User: How does this starting nanobody sit on its target, a bacterial putative addiction module antidote protein?

Target: MTNNKTWSEYRKSYLSDPEKAKSYLETAFEEFQTDDDRAALMLALRNVAEAQGGISKLAESVDMKRENLYRTLSEKGNPTLETLRDILNGLHLKIRLEPMVETS

Starting design: EVQLVESGGGLVQPGGSLTLSCAASGSPLSQWGMAWYRQAPGKKRELVAGIMRFDNTKYMDSVKGRFTISRDNAKNSVYLQMNSLRAEDTAVYYCAAGNQYGDEFQYWGQGTLVTVSS

Structure prediction before any mutation:
Amino acid sequence: MTNNKTWSEYRKSYLSDPEKAKSYLETAFEEFQTDDDRAALMLALRNVAEAQGGISKLAESVDMKRENLYRTLSEKGNPTLETLRDILNGLHLKIRLEPMVETS
Amino acid sequence: EVQLVESGGGLVQPGGSLTLSCAASGSPLSQWGMAWYRQAPGKKRELVAGIMRFDNTKYMDSVKGRFTISRDNAKNSVYLQMNSLRAEDTAVYYCAAGNQYGDEFQYWGQGTLVTVSS
């Protein structure tokens, strides 16, 4: 009997909750600011897109070709600011900036 | 290389409780998403519970309110507290670890058997 649940399936179930998806992306953006791992951030966006209705549906909502969105949300993706904005709008998320908090 | 070792399985009566443990070596668990799977005889392996970095958790519907996943990074271990056990919870339980942004669990334990029977 093969494993019918992959990490992808667990993640999709987990990220179907909008609050979990929001927290997940907040973590990914925070990590990017410290480790400069753009690939991890792009994959985090892909994972939320897959859980929130699928990449094909997101591509339609933001008027992008599906192939281009898949490429953008891959480890090698490097979207423009405009493309990132459009993706976040399609996921019903917005960017808020918070000052860095000094922790003692 | 990460190695995962489950323990805590056994025979328990319906309504009883068990705590499963998963001890990791080779890498800090704080960097991994962790999950418990189970597989009953003749059935497909199914996700039971998962815990992401920063202790975000998710449960399959049939175990919500009865099972609790937790992580102790100091002991490099993940736990599954199982309460109000039912016969359908009988299975081999596996611990798995994966990069929470990647596509597959990279490391698996060998499993621990839980039998719920009168």

Expert: The prediction cannot place it reliably. All structures and outcomes here are computed, and none is confirmed by experiment. Numbering runs sequentially along each chain, without an antibody scheme. Each design is compared with the best so far, the baseline.

User: What does p.Gly50Arg/p.Asn56His do in CDR2?

Expert: Neither original residue has a known partner, and predicted binding is weaker. The pose stays uncertain, so contacts cannot explain why.

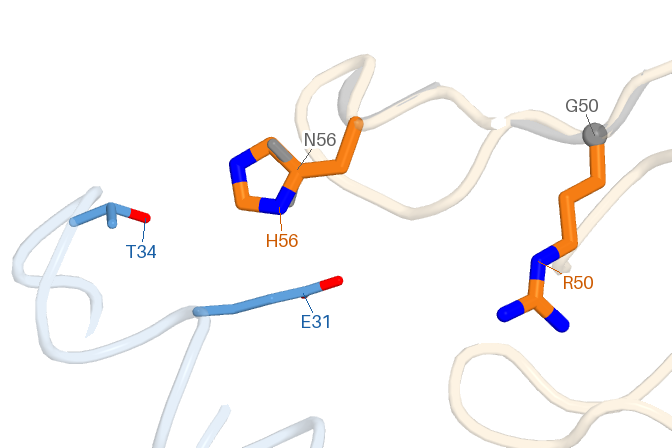
p.Gly50Arg/p.Asn56His near target Glu31 and Thr34, with the old binder laid onto the new pose, old side chains gray, new ones orange and target residues blue. The close-ups each come from a single predicted structure, whose polar contacts are dashed; the text goes by what most predictions agree on, which may be fewer bonds.

User: And p.Gly50Asn/p.Tyr101Trp?

Expert: These CDR2 and CDR3 positions also lack defined contacts. The design ranks worse and still finds no dependable placement.

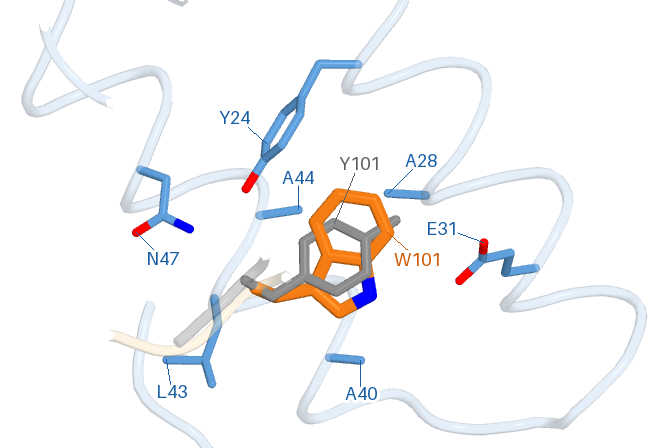
p.Tyr101Trp among target Tyr24, Ala28, Ala40 and Ala44.

User: What about p.Lys58Val/p.Gly102Lys?

Expert: Again, the old residues have no assignable partners. Predicted binding is far stronger, and this becomes the baseline. A pose emerges, with CDR2 Val58 against target Tyr10. In CDR3, Lys102 makes a backbone hydrogen bond to target Arg11 and a salt bridge with target Glu75. The nonpolar contact, the charge pair or both may anchor the binder.

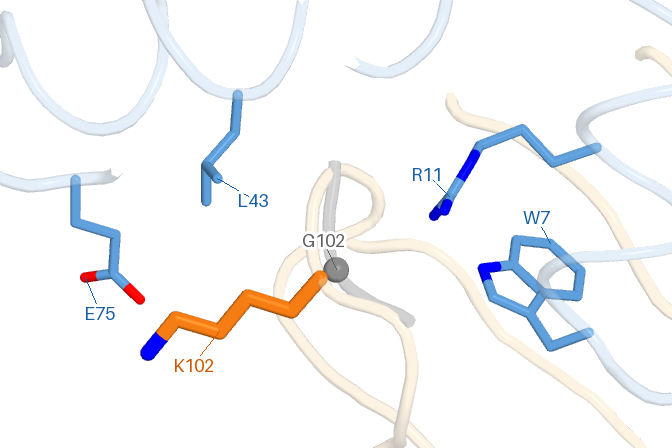
p.Gly102Lys with target Trp7, Arg11, Leu43 and Glu75.

User: How does p.Met34Leu/p.Phe105Ile fare?

Expert: CDR1 Met34 has no stable contact, while CDR3 Phe105 rests on target Trp7. Predicted binding is reduced. Leu34 only grazes that tryptophan, Ile105 loses it, and binder Tyr101 drops its backbone bond to target Arg11. Branched isoleucine may lack the necessary reach.

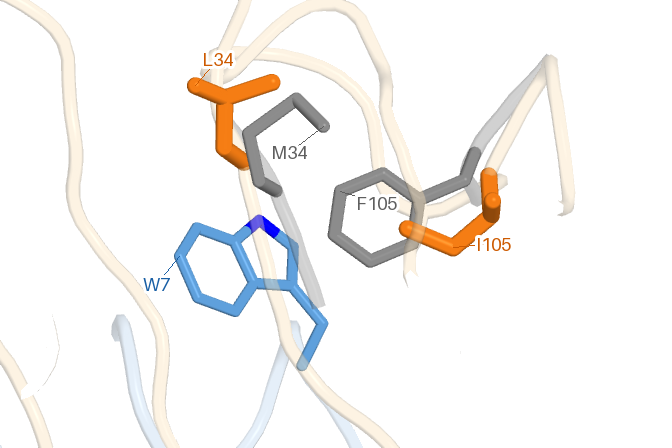
p.Met34Leu/p.Phe105Ile around target Trp7.

User: What happens with p.Met52Phe/p.Phe54Asn?

Expert: In CDR2, Met52 lies against target Trp7, Arg11 and Tyr14, and Phe54 against target Thr27. The design ranks better, and both mutations are kept. Phe52 retains those partners and adds target Tyr24, suggesting a fuller fit among the aromatic rings, while Asn54 makes only light contact. Binder Val58 gains target Tyr14, though binder Tyr59 and Met60 lose backbone bonds to target Tyr10.

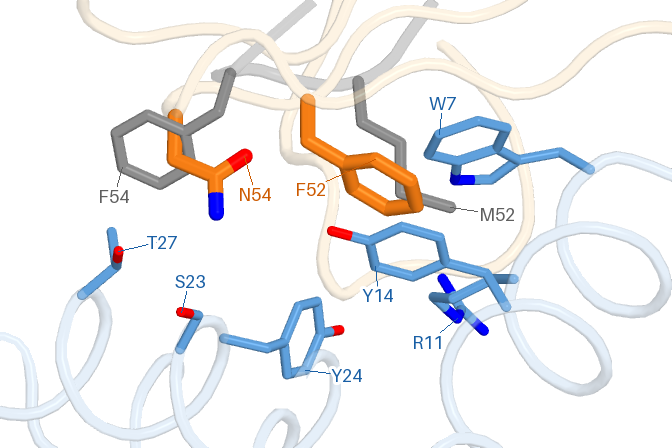
p.Met52Phe/p.Phe54Asn with target Trp7, Tyr14, Tyr24 and Thr27.

User: And p.Asn56Tyr/p.Asp103Leu?

Expert: Binder Asn56 hydrogen-bonds to target Tyr14, and Asp103 touches target Ser8 and forms salt bridges with target Arg11 and Arg46. Predicted binding is weaker. Tyr56 keeps its packing without the hydrogen bond, and Leu103 cannot pair with arginines. These losses probably outweigh hydrogen bonds gained elsewhere.

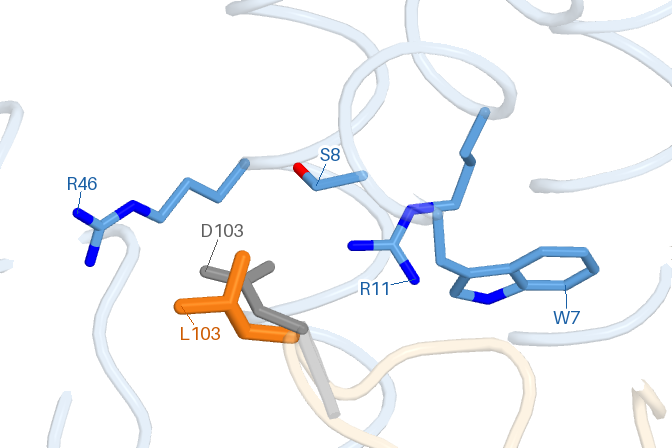
p.Asp103Leu beside target Trp7, Ser8, Arg11 and Arg46.

User: What about p.Arg53Tyr/p.Gln100Ile?

Expert: Binder Arg53 pairs with target Glu31, and Gln100 makes backbone bonds to target Trp7 and Arg11. This ranks far worse. Tyr53 loses the salt bridge and merely skims the surface, while Ile100 bonds to target Arg11 and Tyr24. Binder Leu47, Phe52 and Val58 each lose an aromatic partner, suggesting a wider disturbance.

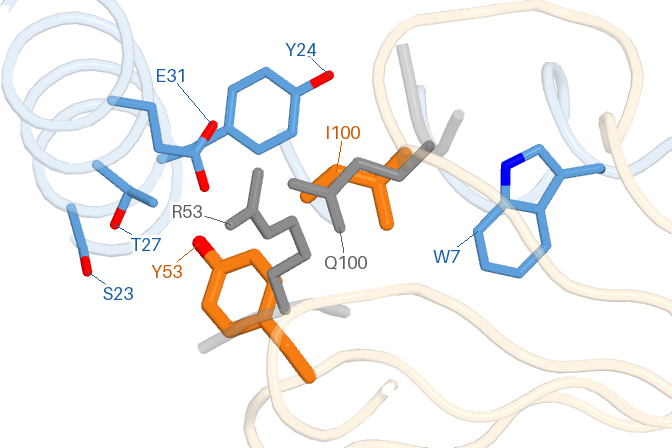
p.Arg53Tyr/p.Gln100Ile with target Trp7, Tyr24, Thr27 and Glu31.

User: What does p.Gly33Ala/p.Phe105Met do?

Expert: CDR1 Gly33 has no regular partner, and Phe105 contacts target Trp7. Predicted binding is essentially unchanged, so the baseline stays. Both new residues meet that tryptophan. Flexible methionine may stand in for the ring, although alanine could be compensating.

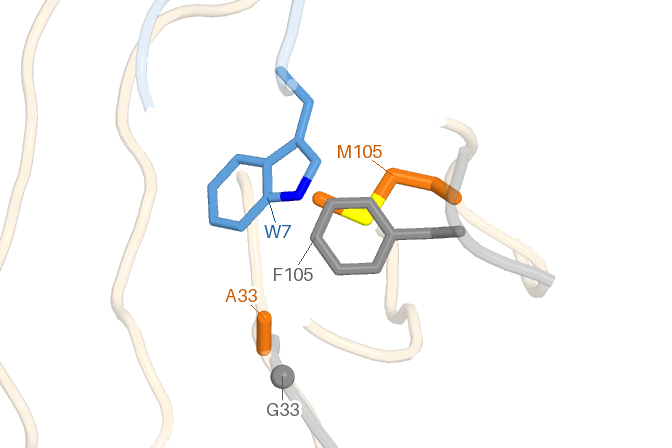
p.Gly33Ala/p.Phe105Met around target Trp7.

User: How about p.Asn56Asp/p.Asn99Ser?

Expert: Asn56 rests on and hydrogen-bonds to target Tyr14, while CDR3 Asn99 makes no lasting contact. Predicted binding is improved, and the pair carries forward. Asp56 preserves both interactions and adds a salt bridge to target Lys20, plausibly helping by adding charge without changing shape. Ser99 remains out of contact, but other contacts shift, so it may contribute indirectly.

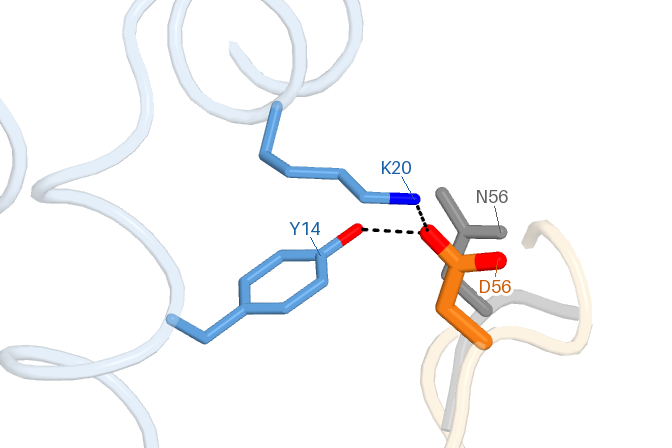
p.Asn56Asp with target Tyr14 and Lys20.

User: And p.Leu29Ile/p.Arg53Val?

Expert: CDR1 Leu29 has no consistent partner, and Arg53 has its salt bridge to target Glu31. The design ranks better and becomes the baseline. Ile29 stays off the target, Val53 settles on target Thr27, and binder Asp103 regains an intermittent bridge to target Arg46. Compact packing may suit position 53 more than a long charged side chain.

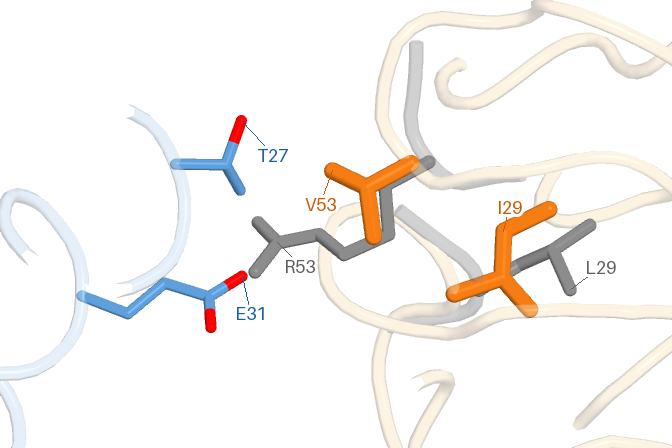
p.Leu29Ile/p.Arg53Val with target Thr27 and Glu31.

User: What comes of p.Phe52Trp/p.Asp103Gly?

Expert: Phe52 touches target Trp7, Arg11, Tyr14 and Tyr24, and Asp103 bridges target Arg11 and Arg46. Predicted binding is much weaker. Trp52 keeps the same partners, but Gly103 offers only a backbone bond to target Ser8. The missing carboxylate is the likelier cause, though tryptophan's bulk may also matter.

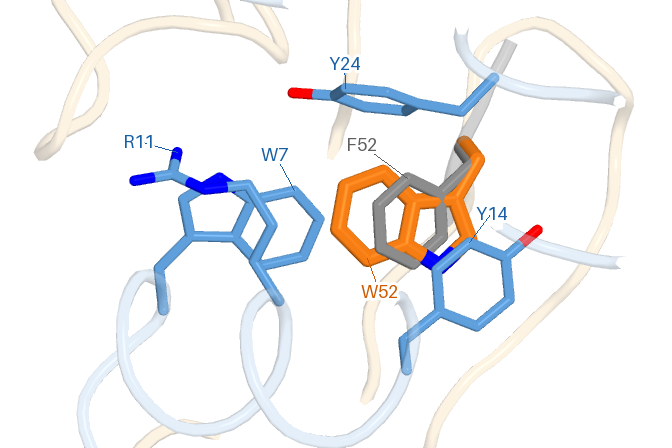
p.Phe52Trp among target Trp7, Arg11, Tyr14 and Tyr24.

User: What about p.Gln31Asn/p.Asp55Gly?

Expert: Binder Gln31 brushes target Glu31, and Asp55 has no stable contact. The design ranks about level and is not adopted. Asn31 sits more closely against that glutamate, Gly55 stays free, and binder Asp103 loses its bridge to target Arg46. Both mutated positions seem peripheral.

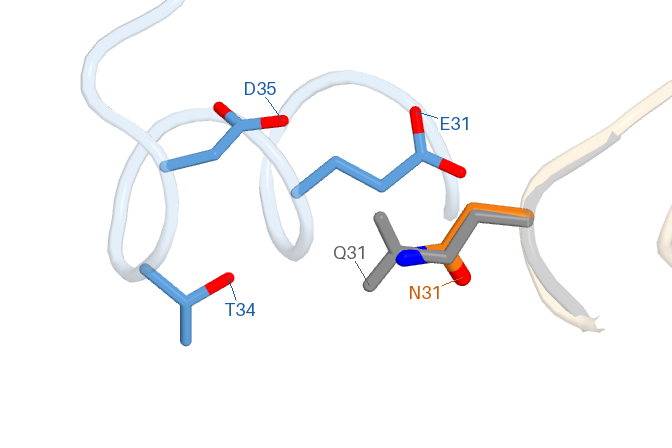
p.Gln31Asn near target Glu31, Thr34 and Asp35.

User: How does p.Val53Lys/p.Tyr101Met fare?

Expert: Val53 contacts target Thr27. Tyr101 nestles among target Tyr24, Ala28, Ala40 and Ala44, hydrogen-bonds to target Glu31, and makes backbone bonds to target Arg11 and Asn47. Predicted binding is reduced. Lys53 pairs with the glutamate, but Met101 loses both that partner and target Ala40. The salt bridge apparently cannot repay what valine and tyrosine supply.

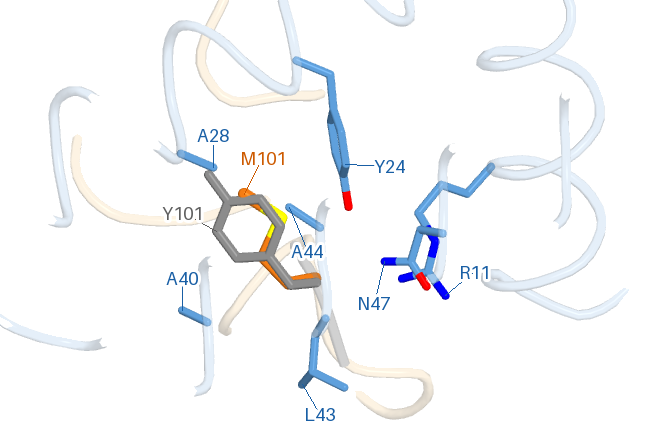
p.Tyr101Met with target Tyr24, Ala28, Ala40 and Ala44.

User: And p.Asp56Phe/p.Tyr101Trp?

Expert: Asp56 engages target Tyr14 and Lys20, while Tyr101 fills the alanine-lined site. This ranks worse. Phe56 touches both partners without a hydrogen bond or salt bridge, and Trp101 keeps the packing but loses the bonds to target Glu31 and Arg11. Extra aromatic surface seems a poor trade for polar pairing.

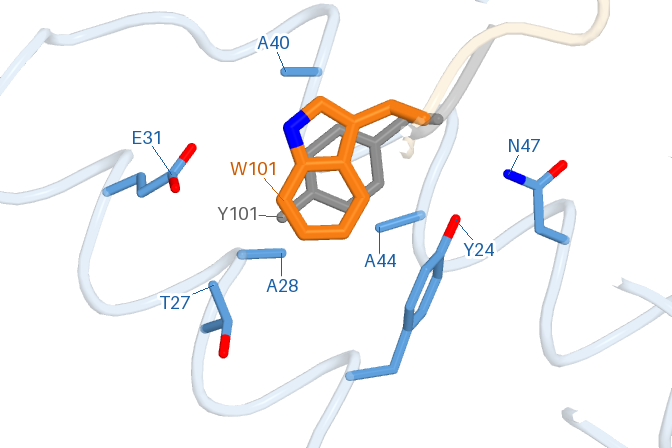
p.Tyr101Trp with target Tyr24, Thr27, Glu31 and Asn47.

User: What does p.Phe52Val/p.Lys102Asp do?

Expert: Phe52 sits in the target's aromatic cluster, and Lys102 pairs with target Glu75. Predicted binding is greatly reduced. Val52 no longer reaches target Arg11 or Tyr24, and Asp102 puts a negative charge beside the glutamate. Lost packing and repulsion could both contribute.

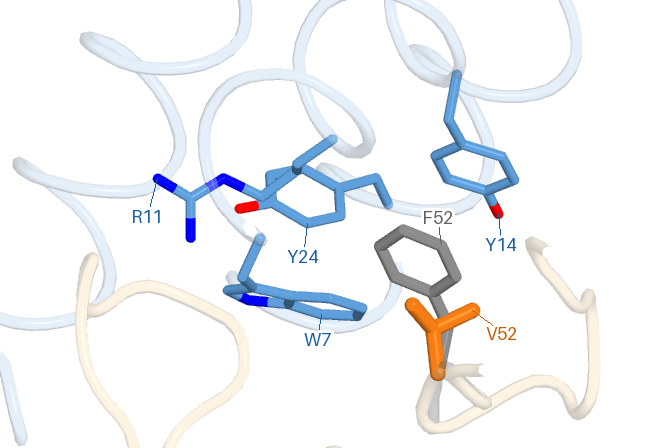
p.Phe52Val among target Trp7, Arg11, Tyr14 and Tyr24.

User: How about p.Tyr101Lys/p.Asp103Thr?

Expert: Tyr101 lies against target Tyr24 and the alanines, and Asp103 pairs with the target arginines. Predicted binding is weaker. Lys101 gains a salt bridge to target Glu31 but leaves target Tyr24, while Thr103 only brushes target Trp7 and Ser8. The new charge pair probably cannot replace the ring and the arginine bridges.

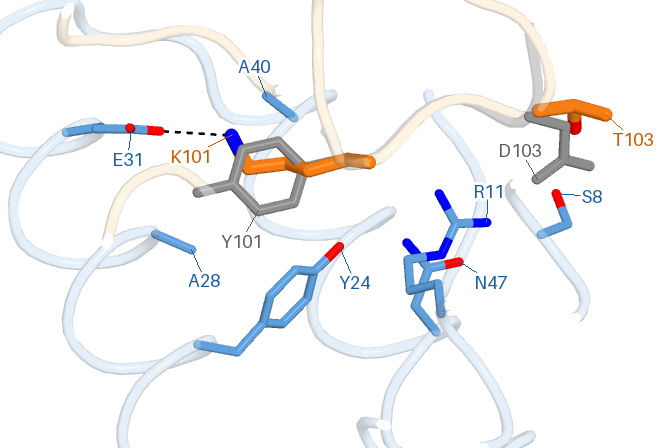
p.Tyr101Lys/p.Asp103Thr with target Ser8, Arg11, Tyr24 and Glu31.

User: And p.Gln31Asn/p.Val58Ile?

Expert: Binder Gln31 grazes target Glu31, and Val58 rests on target Tyr10. Predicted binding is about unchanged, and the baseline holds. Asn31 remains marginal, and Ile58 adds target Trp7 without evident benefit, so either branched residue seems to serve.

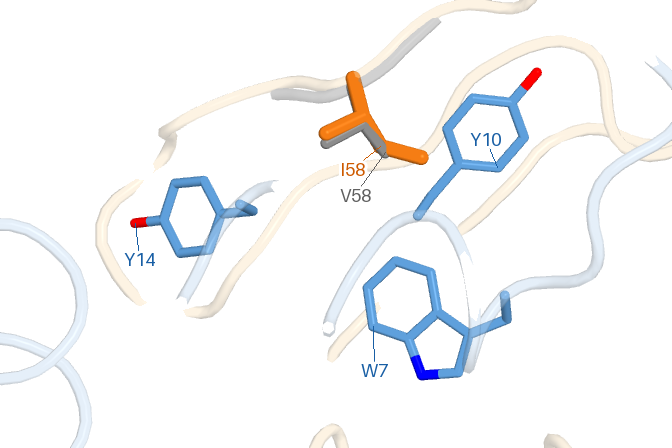
p.Val58Ile beside target Trp7, Tyr10 and Tyr14.

User: Which design ranks best overall?

Expert: The one carrying p.Leu29Ile/p.Met52Phe/p.Arg53Val/p.Phe54Asn/p.Asn56Asp/p.Lys58Val/p.Asn99Ser/p.Gly102Lys. It ranks far better than the start and has a confidently predicted interface.

Final design: EVQLVESGGGLVQPGGSLTLSCAASGSPISQWGMAWYRQAPGKKRELVAGIFVNDDTVYMDSVKGRFTISRDNAKNSVYLQMNSLRAEDTAVYYCAAGSQYKDEFQYWGQGTLVTVSS

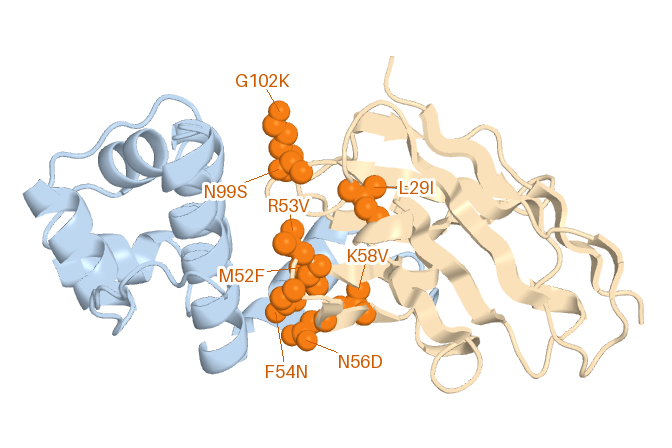
The whole final complex, with the target pale blue, the binder pale orange and side chains that differ from the start as orange spheres.

User: What does this target want from a binder?

Expert: The mutations come in pairs, so individual preferences are inferences. In CDR3, the predictions favor tyrosine at 101 for combined packing and hydrogen bonding, a positive charge at 102 facing target Glu75, and a carboxylate at 103 facing target Arg11 and Arg46. Binder Gln100 adds backbone bonds, and position 105 suits a nonpolar residue long enough to reach target Trp7.

In CDR2, they favor phenylalanine at 52 in the aromatic cluster, compact valine at 53, asparagine at 54 bonding to target Tyr14 and Ser23, and aspartate at 56 for target Tyr14 and Lys20. Valine or isoleucine at 58 joins framework Leu47 on target Tyr10.

The predictions disfavor removing the charge at binder position 103, reversing it at 102, placing rings at 56, or giving up the tyrosine at 101, even in exchange for a salt bridge to target Glu31.